Designing a nanobody against pseudoazurin

An arginine stands out on one strand of pseudoazurin, a long, positively charged side chain between a leucine and a phenylalanine in the sequence. This small copper protein from Alphaproteobacteria is our target, and the binder is a nanobody.

Target sequence: MPNRGEAGVMVFEPAFIEAAPGNTLRFIATDRGHNAQGIEGMLPEGAAAFISRPGDDFELTVTKEGIYGVKCTPHFAMGMVALIQVGAADNLDAALDVKHRGKAAGVFENLFAQVRQ

Starting nanobody: QVQLQESGGGLVQAGGSLRLSCAASGSTREIYEMGWYRQAPGKQRELVAHSYIDGSTNYADSVKGRFTISRDNAKNTVYLQMNSLKPEDTAVYYCNALVQVARAFLLDYWGQGTQVTVSS

Folding the sequences together gives this model.
């Protein structure tokens, strides 16, 4: 119970991740309340949508260049989000247009400031 | 950001030995696995050996008994001792590390590779 708030959000931190095409990202679910979901509109063109089951580990091979926005589905409003930059940020404008609620908006503002162009 | 630097490659006659090194540097977190892959011209990249955080190891069948992987956790460095080298071992050898990049996320990192050429 004490970890569902602040400790739960910290499981995505640091929330900005750099990768290259072909890298494999692995999500390690440390408790049953967390998952990893690709945010609609914040995935490179041609990249498959993904959502892991809460409590399950998950593996994603990132083959498309661009920005991948990731959230924990039930904890998105509390700011449990990540941004993965895979090579060139070709979909940055589209990713910036996605609206967020709660603490996620401020977290993403910080994450987008870290994107390299 | 983690960077991997391989060294120790080169030209050697069949039956000879080489020792490869790979050092991880940068803002490092816990490194779960370090190991070696290789790719010969026209072939797919293949696992050679892995050293896991619990001290266990895994080898491709083609190198068992000839190659030994070891790891120095204090230096974030992995070594590959390659003995009884054969021309078939000729390849670019890539260092690989599985690194914790966030509390819930791991990412594979790759080095740029080092050439090993075994002449007959």
């Amino acid at each position: 119970m004490p970890n569902r708030g602040e400790a739960g959000v910290m499981v995505f931190e640091p929330a900005f991740i750099e990768a290259a095409p072909g890298n494999t990202l692995r999500f390690i679910a440390t408790d049953r309340g967390h998952n990893a979901q690709g945010i609609e509109g914040m995935l490179p063109e041609g990249a498959a949508a993904f959502i892991s089951r809460p409590g399950d580990d998950f593996e994603l091979t990132v083959t498309k260049e661009g920005i991948y926005g990731v959230k924990c589905t039930p904890h998105f409003a509390m700011g449990m989000v990540a941004l993965i930059q895979v090579g060139a940020a070709d979909n940055l404008d589209a990713a910036l247009d996605v609206k967020h609620r709660g603490k996620a908006a401020g977290v993403f503002e910080n994450l987008f400031a870290q994107v390299r162009q | 950001q983690v960077q991997l630097q391989e060294s120790g490659g080169g030209l050697v006659q069949a039956g000879g030995s080489l020792r490869l090194s790979c050092a991880a540097s940068g803002s490092t977190r816990e490194i779960y696995e370090m190991g070696w892959y290789r790719q010969a011209p026209g072939k797919q990249r293949e696992l050679v050996a892995h050293s896991y955080i619990d001290g266990s190891t895994n080898y491709a069948d083609s190198v068992k008994g000839r190659f030994t992987i070891s790891r120095d956790n204090a230096k974030n460095t992995v070594y590959l001792q390659m003995n009884s080298l054969k021309p078939e071992d000729t390849a670019v050898y890539y260092c690989n590390a599985l690194v914790q990049v966030a509390r819930a996320f791991l990412l594979d990192y790759w080095g740029q590779g080092t050439q090993v050429t075994v002449s007959s």

All structures and binding effects here are predictions rather than measurements, and they may be mistaken. Residues are numbered sequentially along each chain, not by an antibody scheme. Each step edits the incumbent, the best design so far, in CDR3, the nanobody's third binding loop.

Step 1. The starting nanobody has no reliable placement on the target, so its A102 has no known partners. What does A102K do, putting a long, charged side chain in place of a methyl group?

Result: The edit is predicted to diminish binding and is dropped. The variant cannot be placed reliably either, so no contacts explain the loss.

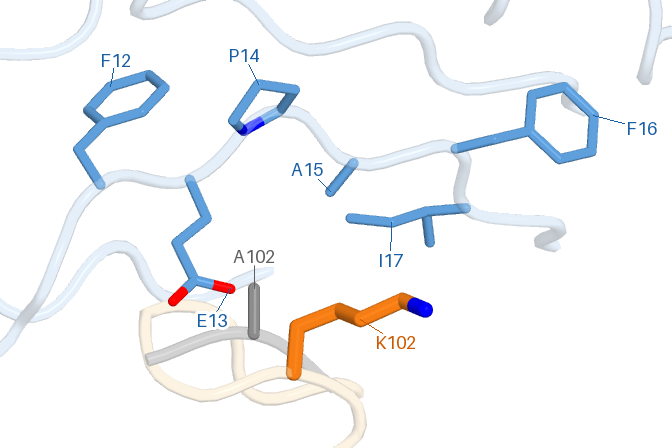
A102K near target residues P14, A15 and I17, with the old side chain gray, the new one orange and the target's residues blue. In every panel, a dashed line is a polar contact in that particular model; some don't hold up in repeat predictions, and the text doesn't count them.

Step 2. The binder's L106 likewise has no contacts to go on. How does L106D fare, trading a hydrophobic side chain for an acidic one?

Result: The modelled interaction gets weaker. The complex remains ill defined, leaving the cause open.

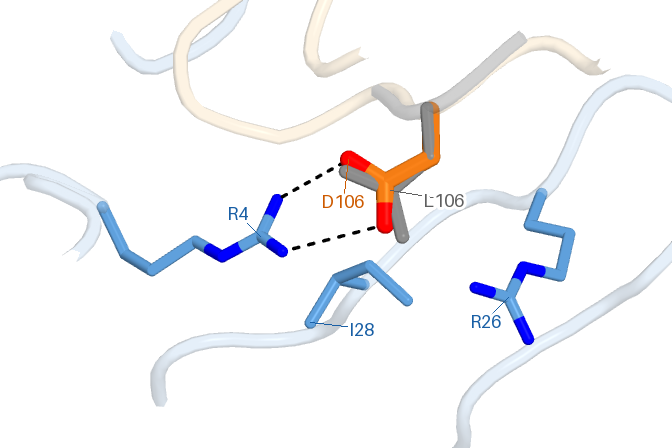
L106D with target residues R4, R26 and I28.

Step 3. What about R103Y, which exchanges a positive charge for an aromatic ring at another position with unknown partners?

Result: This is predicted to be deleterious. No dependable arrangement emerges to suggest why, and the starting design stays.

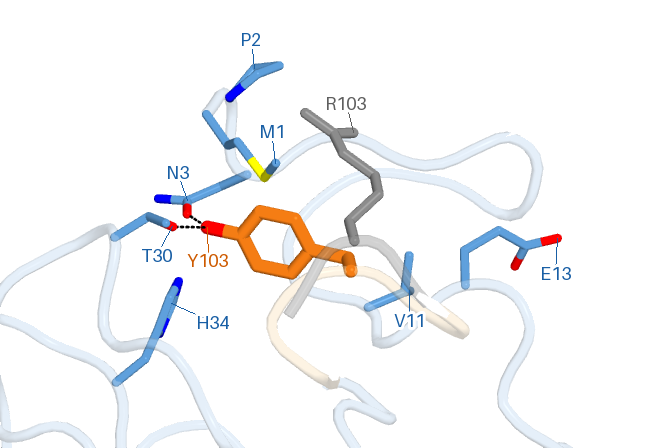
R103Y among target residues including V11, E13 and T30.

Step 4. The binder's V101 also has no established neighbours on the target. What comes of lengthening it by one carbon with V101L?

Result: Predicted binding diminishes, again without a trustworthy structure to interpret.

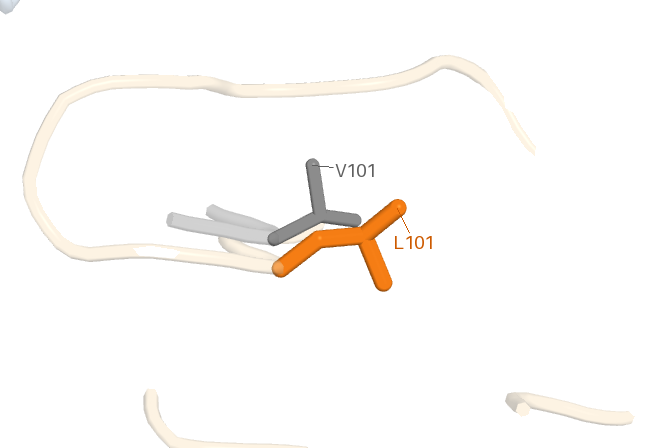
V101L, with the old binder laid onto the new pose and no target residue near enough to draw.

Step 5. Y109, at the end of the binder's CDR3, has no assignable contacts. What happens when Y109S removes its ring and leaves a small polar side chain?

Result: The modelled interaction gets far stronger, and the Y109S design becomes the incumbent. The nanobody now takes a definite position, with CDR3 pairing backbone to backbone along the target's R26 and I28. S109 itself makes no consistent contact with the target, so its contacts do not explain the gain. One possibility is that losing the bulky ring lets the loop adopt a shape suited to this pairing.

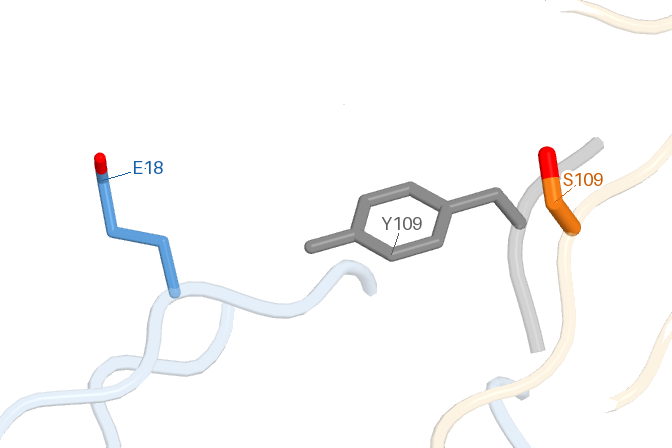
Y109S with target residue E18.

Step 6. The binder's L106 now shares a backbone hydrogen bond with target R26 and rests against R26 and I28. How does the larger, aromatic side chain of L106F do here?

Result: It is predicted to diminish binding sharply, and L106 stays. The nanobody loses its defined position, perhaps because a rigid ring cannot settle where leucine does without disturbing the paired backbones.

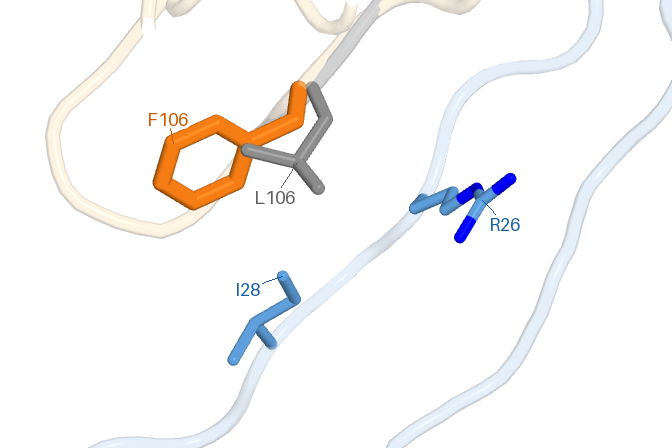
L106F beside target residues R26 and I28.

Step 7. In the incumbent, V101 just grazes the target's P14 and I17. What does V101L do in this setting?

Result: The edit is predicted to be strongly deleterious, and the complex is no longer well defined. Leucine falls short of valine in both backgrounds. Such light contacts hardly explain so large an effect, though valine's branching next to the backbone may help keep the loop extended.

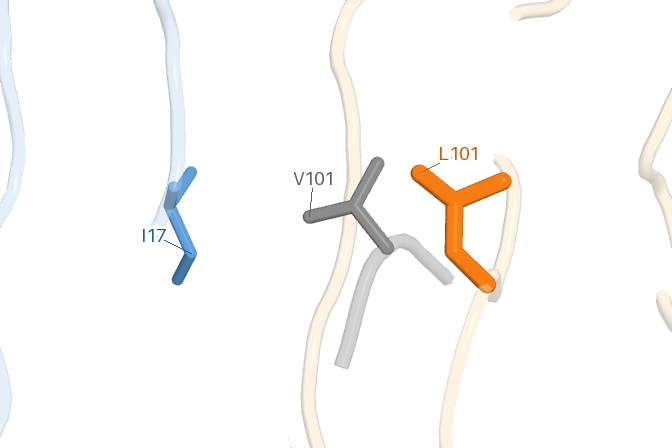
V101L near target I17, with the variant laid onto the earlier design's pose.

Step 8. The binder's F105 nestles among target residues F12, I17, L25 and F27. What follows when F105Y adds a hydroxyl to its ring?

Result: The modelled interaction gets much weaker, with no reliable placement left, so F105 is retained. These neighbours are all hydrophobic. A hydroxyl among them would probably give up water without finding a hydrogen-bond partner, and it might also crowd the site.

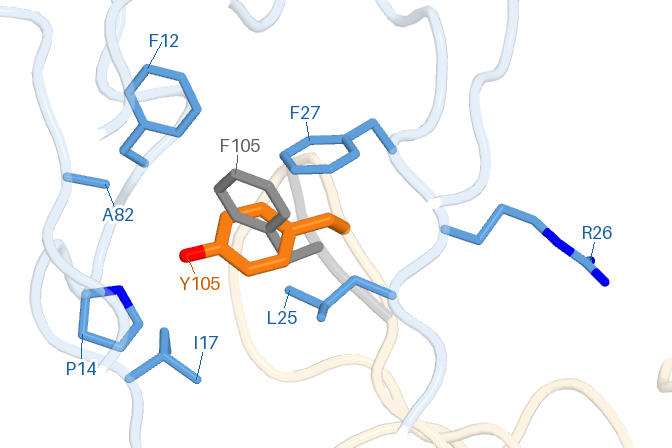
F105Y amid target residues including F12, I17, L25 and F27.

Step 9. Next door, the binder's A104 touches target F12 and F27, and its backbone hydrogen-bonds to that of I28. What is the effect of introducing an amide with A104N?

Result: A104N is predicted to boost binding and joins Y109S in the incumbent. N104 keeps alanine's contacts and adds hydrogen bonds to the target's T30 and the backbone of I28. The likely advantage is that a short amide, able to both donate and accept hydrogen bonds, reaches nearby polar groups without upsetting the pairing.

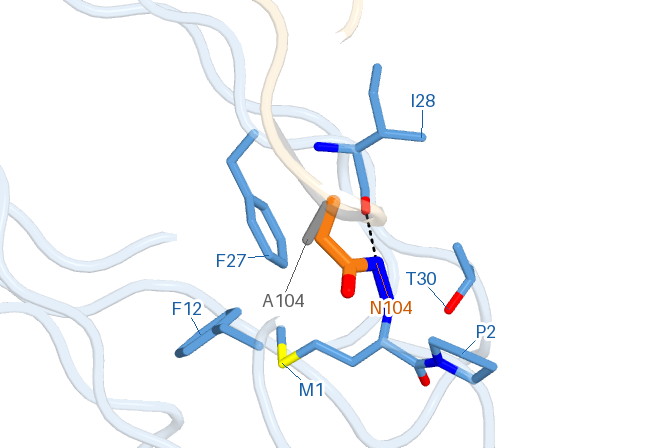
A104N with target residues including F12, F27, I28 and T30.

Step 10. The binder's A102 lies against target P14. How does A102K fare with Y109S and A104N in place?

Result: This time it is predicted to be beneficial, and it is carried forward. K102 lies against target A15 and I17 instead of P14, which suggests that lysine's hydrocarbon stem matters more than its charge.

Its neighbours shift too. Binder R103 gains contact with target V11 but loses a backbone hydrogen bond with E13. Binder N104 trades its bond to T30 for one to the E13 backbone, and binder F105 touches A15 in place of F12. The gain may come from this whole rearrangement. Set beside step 1, it shows that an edit's predicted value can depend on the rest of the loop.

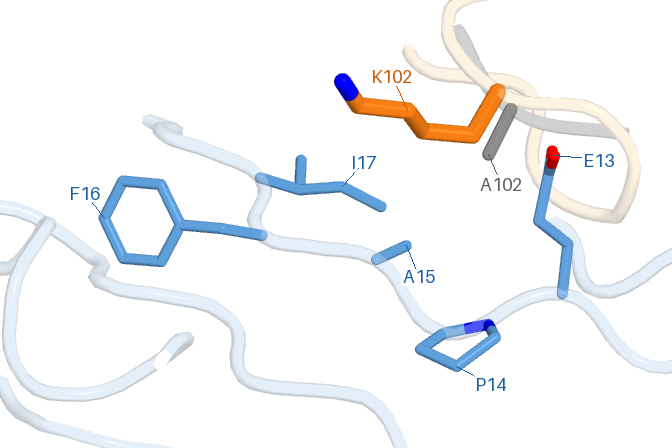
A102K alongside the target stretch from E13 to I17.

Step 11. The binder's L98 leans on target R26. What does shortening it with L98V do?

Result: The modelled interaction weakens, and L98 stays. Valine only brushes R26. Arginine's long stem offers a surface for hydrophobic packing, and leucine seems to have the reach to use it.

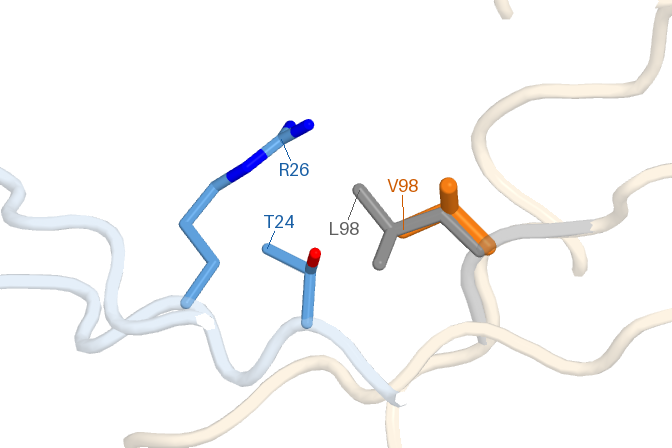
L98V near target residues T24 and R26.

Step 12. The binder's R103 lies against target V11 and E13. What happens when R103I makes it shorter and uncharged?

Result: The edit is predicted to be neutral, so the incumbent is unchanged. I103 still touches E13 but no longer V11. Arginine's charge thus appears dispensable here, despite the acidic neighbour.

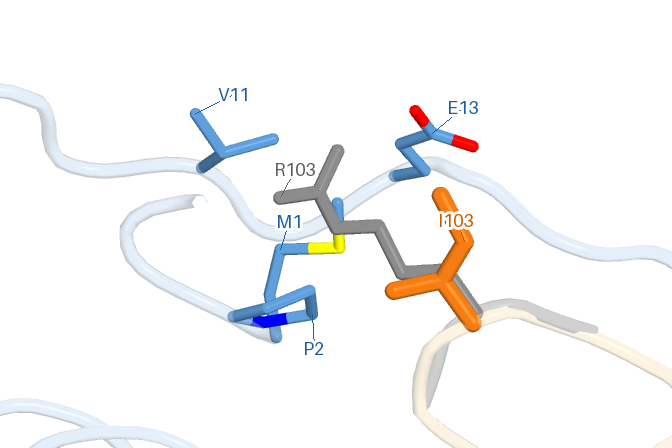
R103I with target residues M1, P2, V11 and E13.

Step 13. The binder's L107 contacts target A19, N23 and L25. How does the smaller side chain of L107V compare?

Result: It is predicted to diminish binding and is set aside. V107 keeps N23 and L25 but loses A19, and binder F105 loses its contact with L25. The shorter side chain probably fills this patch less well, loosening the packing nearby.

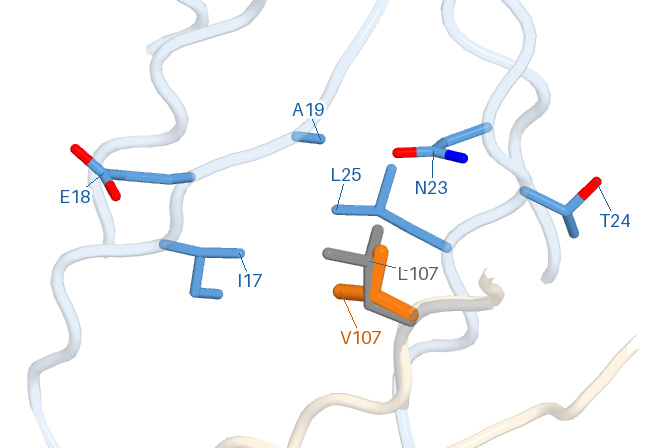
L107V among target residues including A19, N23 and L25.

Step 14. The binder's L106 still pairs with the backbone of target R26 and touches R26 and I28. What does L106I do, keeping the size but moving the branch point?

Result: The modelled interaction gets far weaker, and the nanobody's position becomes uncertain. Since the two side chains are similarly hydrophobic, shape is the likely cause. A branch next to the backbone may fit poorly against these target residues.

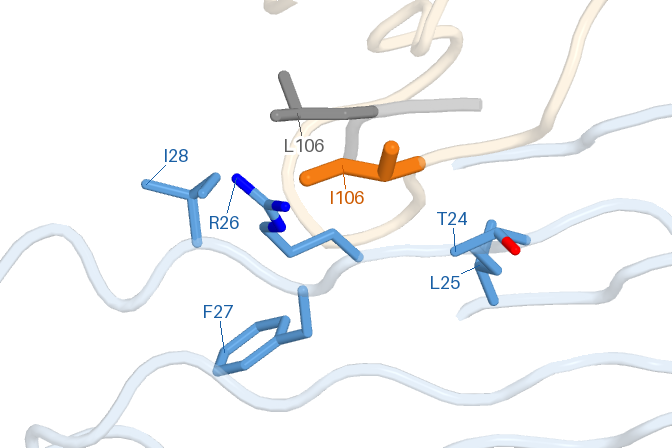
L106I beside target residues T24 to I28, with the variant laid onto the earlier design's pose.

Step 15. The incumbent therefore keeps L106 against target R26 and I28. How does L106F fare now that A102K and A104N are present?

Result: Once more it is predicted to be strongly deleterious, with no dependable complex. Aspartate, isoleucine and phenylalanine all trail leucine, which suggests a need for both its nonpolar character and its shape, although aspartate was tried only before the nanobody had a defined position.

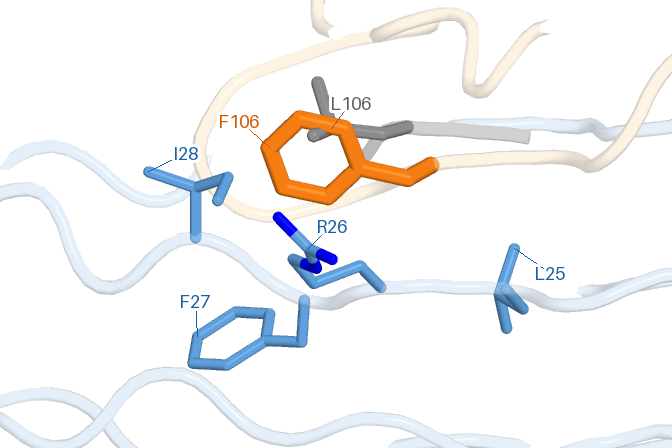
L106F beside target residues L25 to I28, with the variant laid onto the earlier design's pose.

Step 16. The binder's N104 hydrogen-bonds to the backbone at target E13 and I28, pairs its own backbone with I28 and touches F27. What comes of the longer, charged side chain of N104R?

Result: Predicted binding diminishes greatly, and N104 stays. R104 keeps the backbone pairing, touches target F12, F27 and T30, and bonds to the backbone of V11. However, asparagine's side-chain bonds to E13 and I28 are gone, and binder R103 loses contact with V11. Arginine may be too long for a spot that accommodates alanine and suits asparagine, so its new contacts do not make up for the lost ones.

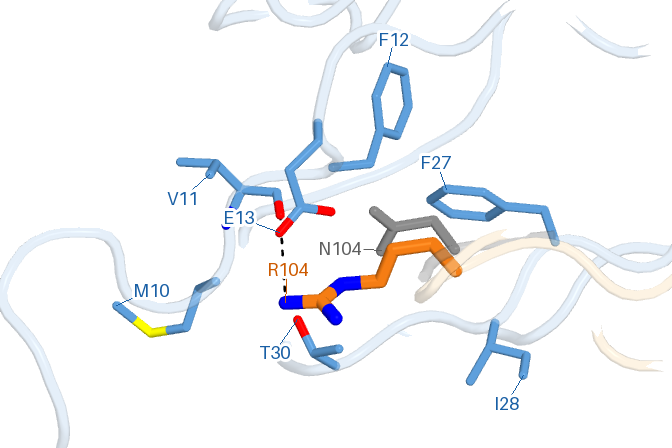
N104R among target residues including V11, F12, F27, I28 and T30.

The best design overall is A102K/A104N/Y109S. It is predicted to bind far better than the starting nanobody, though confidence in its modelled interface is only moderate.

Final sequence: QVQLQESGGGLVQAGGSLRLSCAASGSTREIYEMGWYRQAPGKQRELVAHSYIDGSTNYADSVKGRFTISRDNAKNTVYLQMNSLKPEDTAVYYCNALVQVKRNFLLDSWGQGTQVTVSS

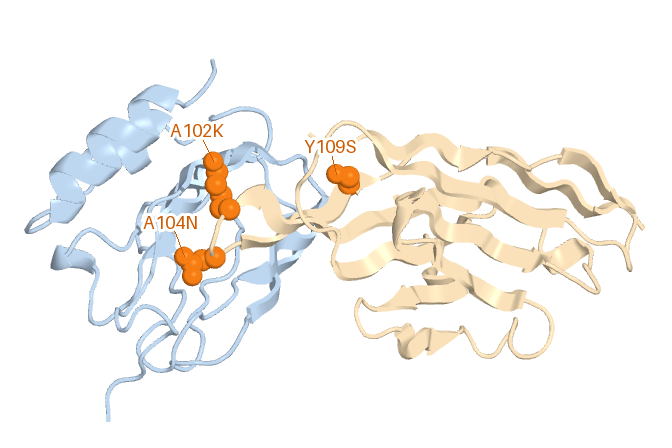
The final complex, with the target pale blue, the binder pale orange and the side chains changed by A102K/A104N/Y109S as orange spheres.

What does this target want from a binder? The predictions favor a CDR3 that runs alongside the target like an added strand, with the backbones of binder residues 104, 106 and 108 bonded to target I28, R26 and T24. Hydrophobic side chains support that pairing. Phenylalanine at 105 sits among target A15, I17, L25, F27 and A82, leucine at 107 reaches A19, and leucines at 98 and 106 lie against R26. The model also has binder E33, in CDR1, forming a salt bridge with R26, and binder D108 hydrogen-bonding to N23 and T24, though no edit tests either.

Around this core, the predictions favor a short amide at 104, valine at 101, serine over tyrosine at 109 and, once the loop is seated, lysine at 102. Position 103 accepts either arginine or isoleucine. They disfavor a hydroxyl on the ring at 105, arginine at 104, leucine at 101, shortening to valine at 98 or 107, and every replacement tried for the leucine at 106.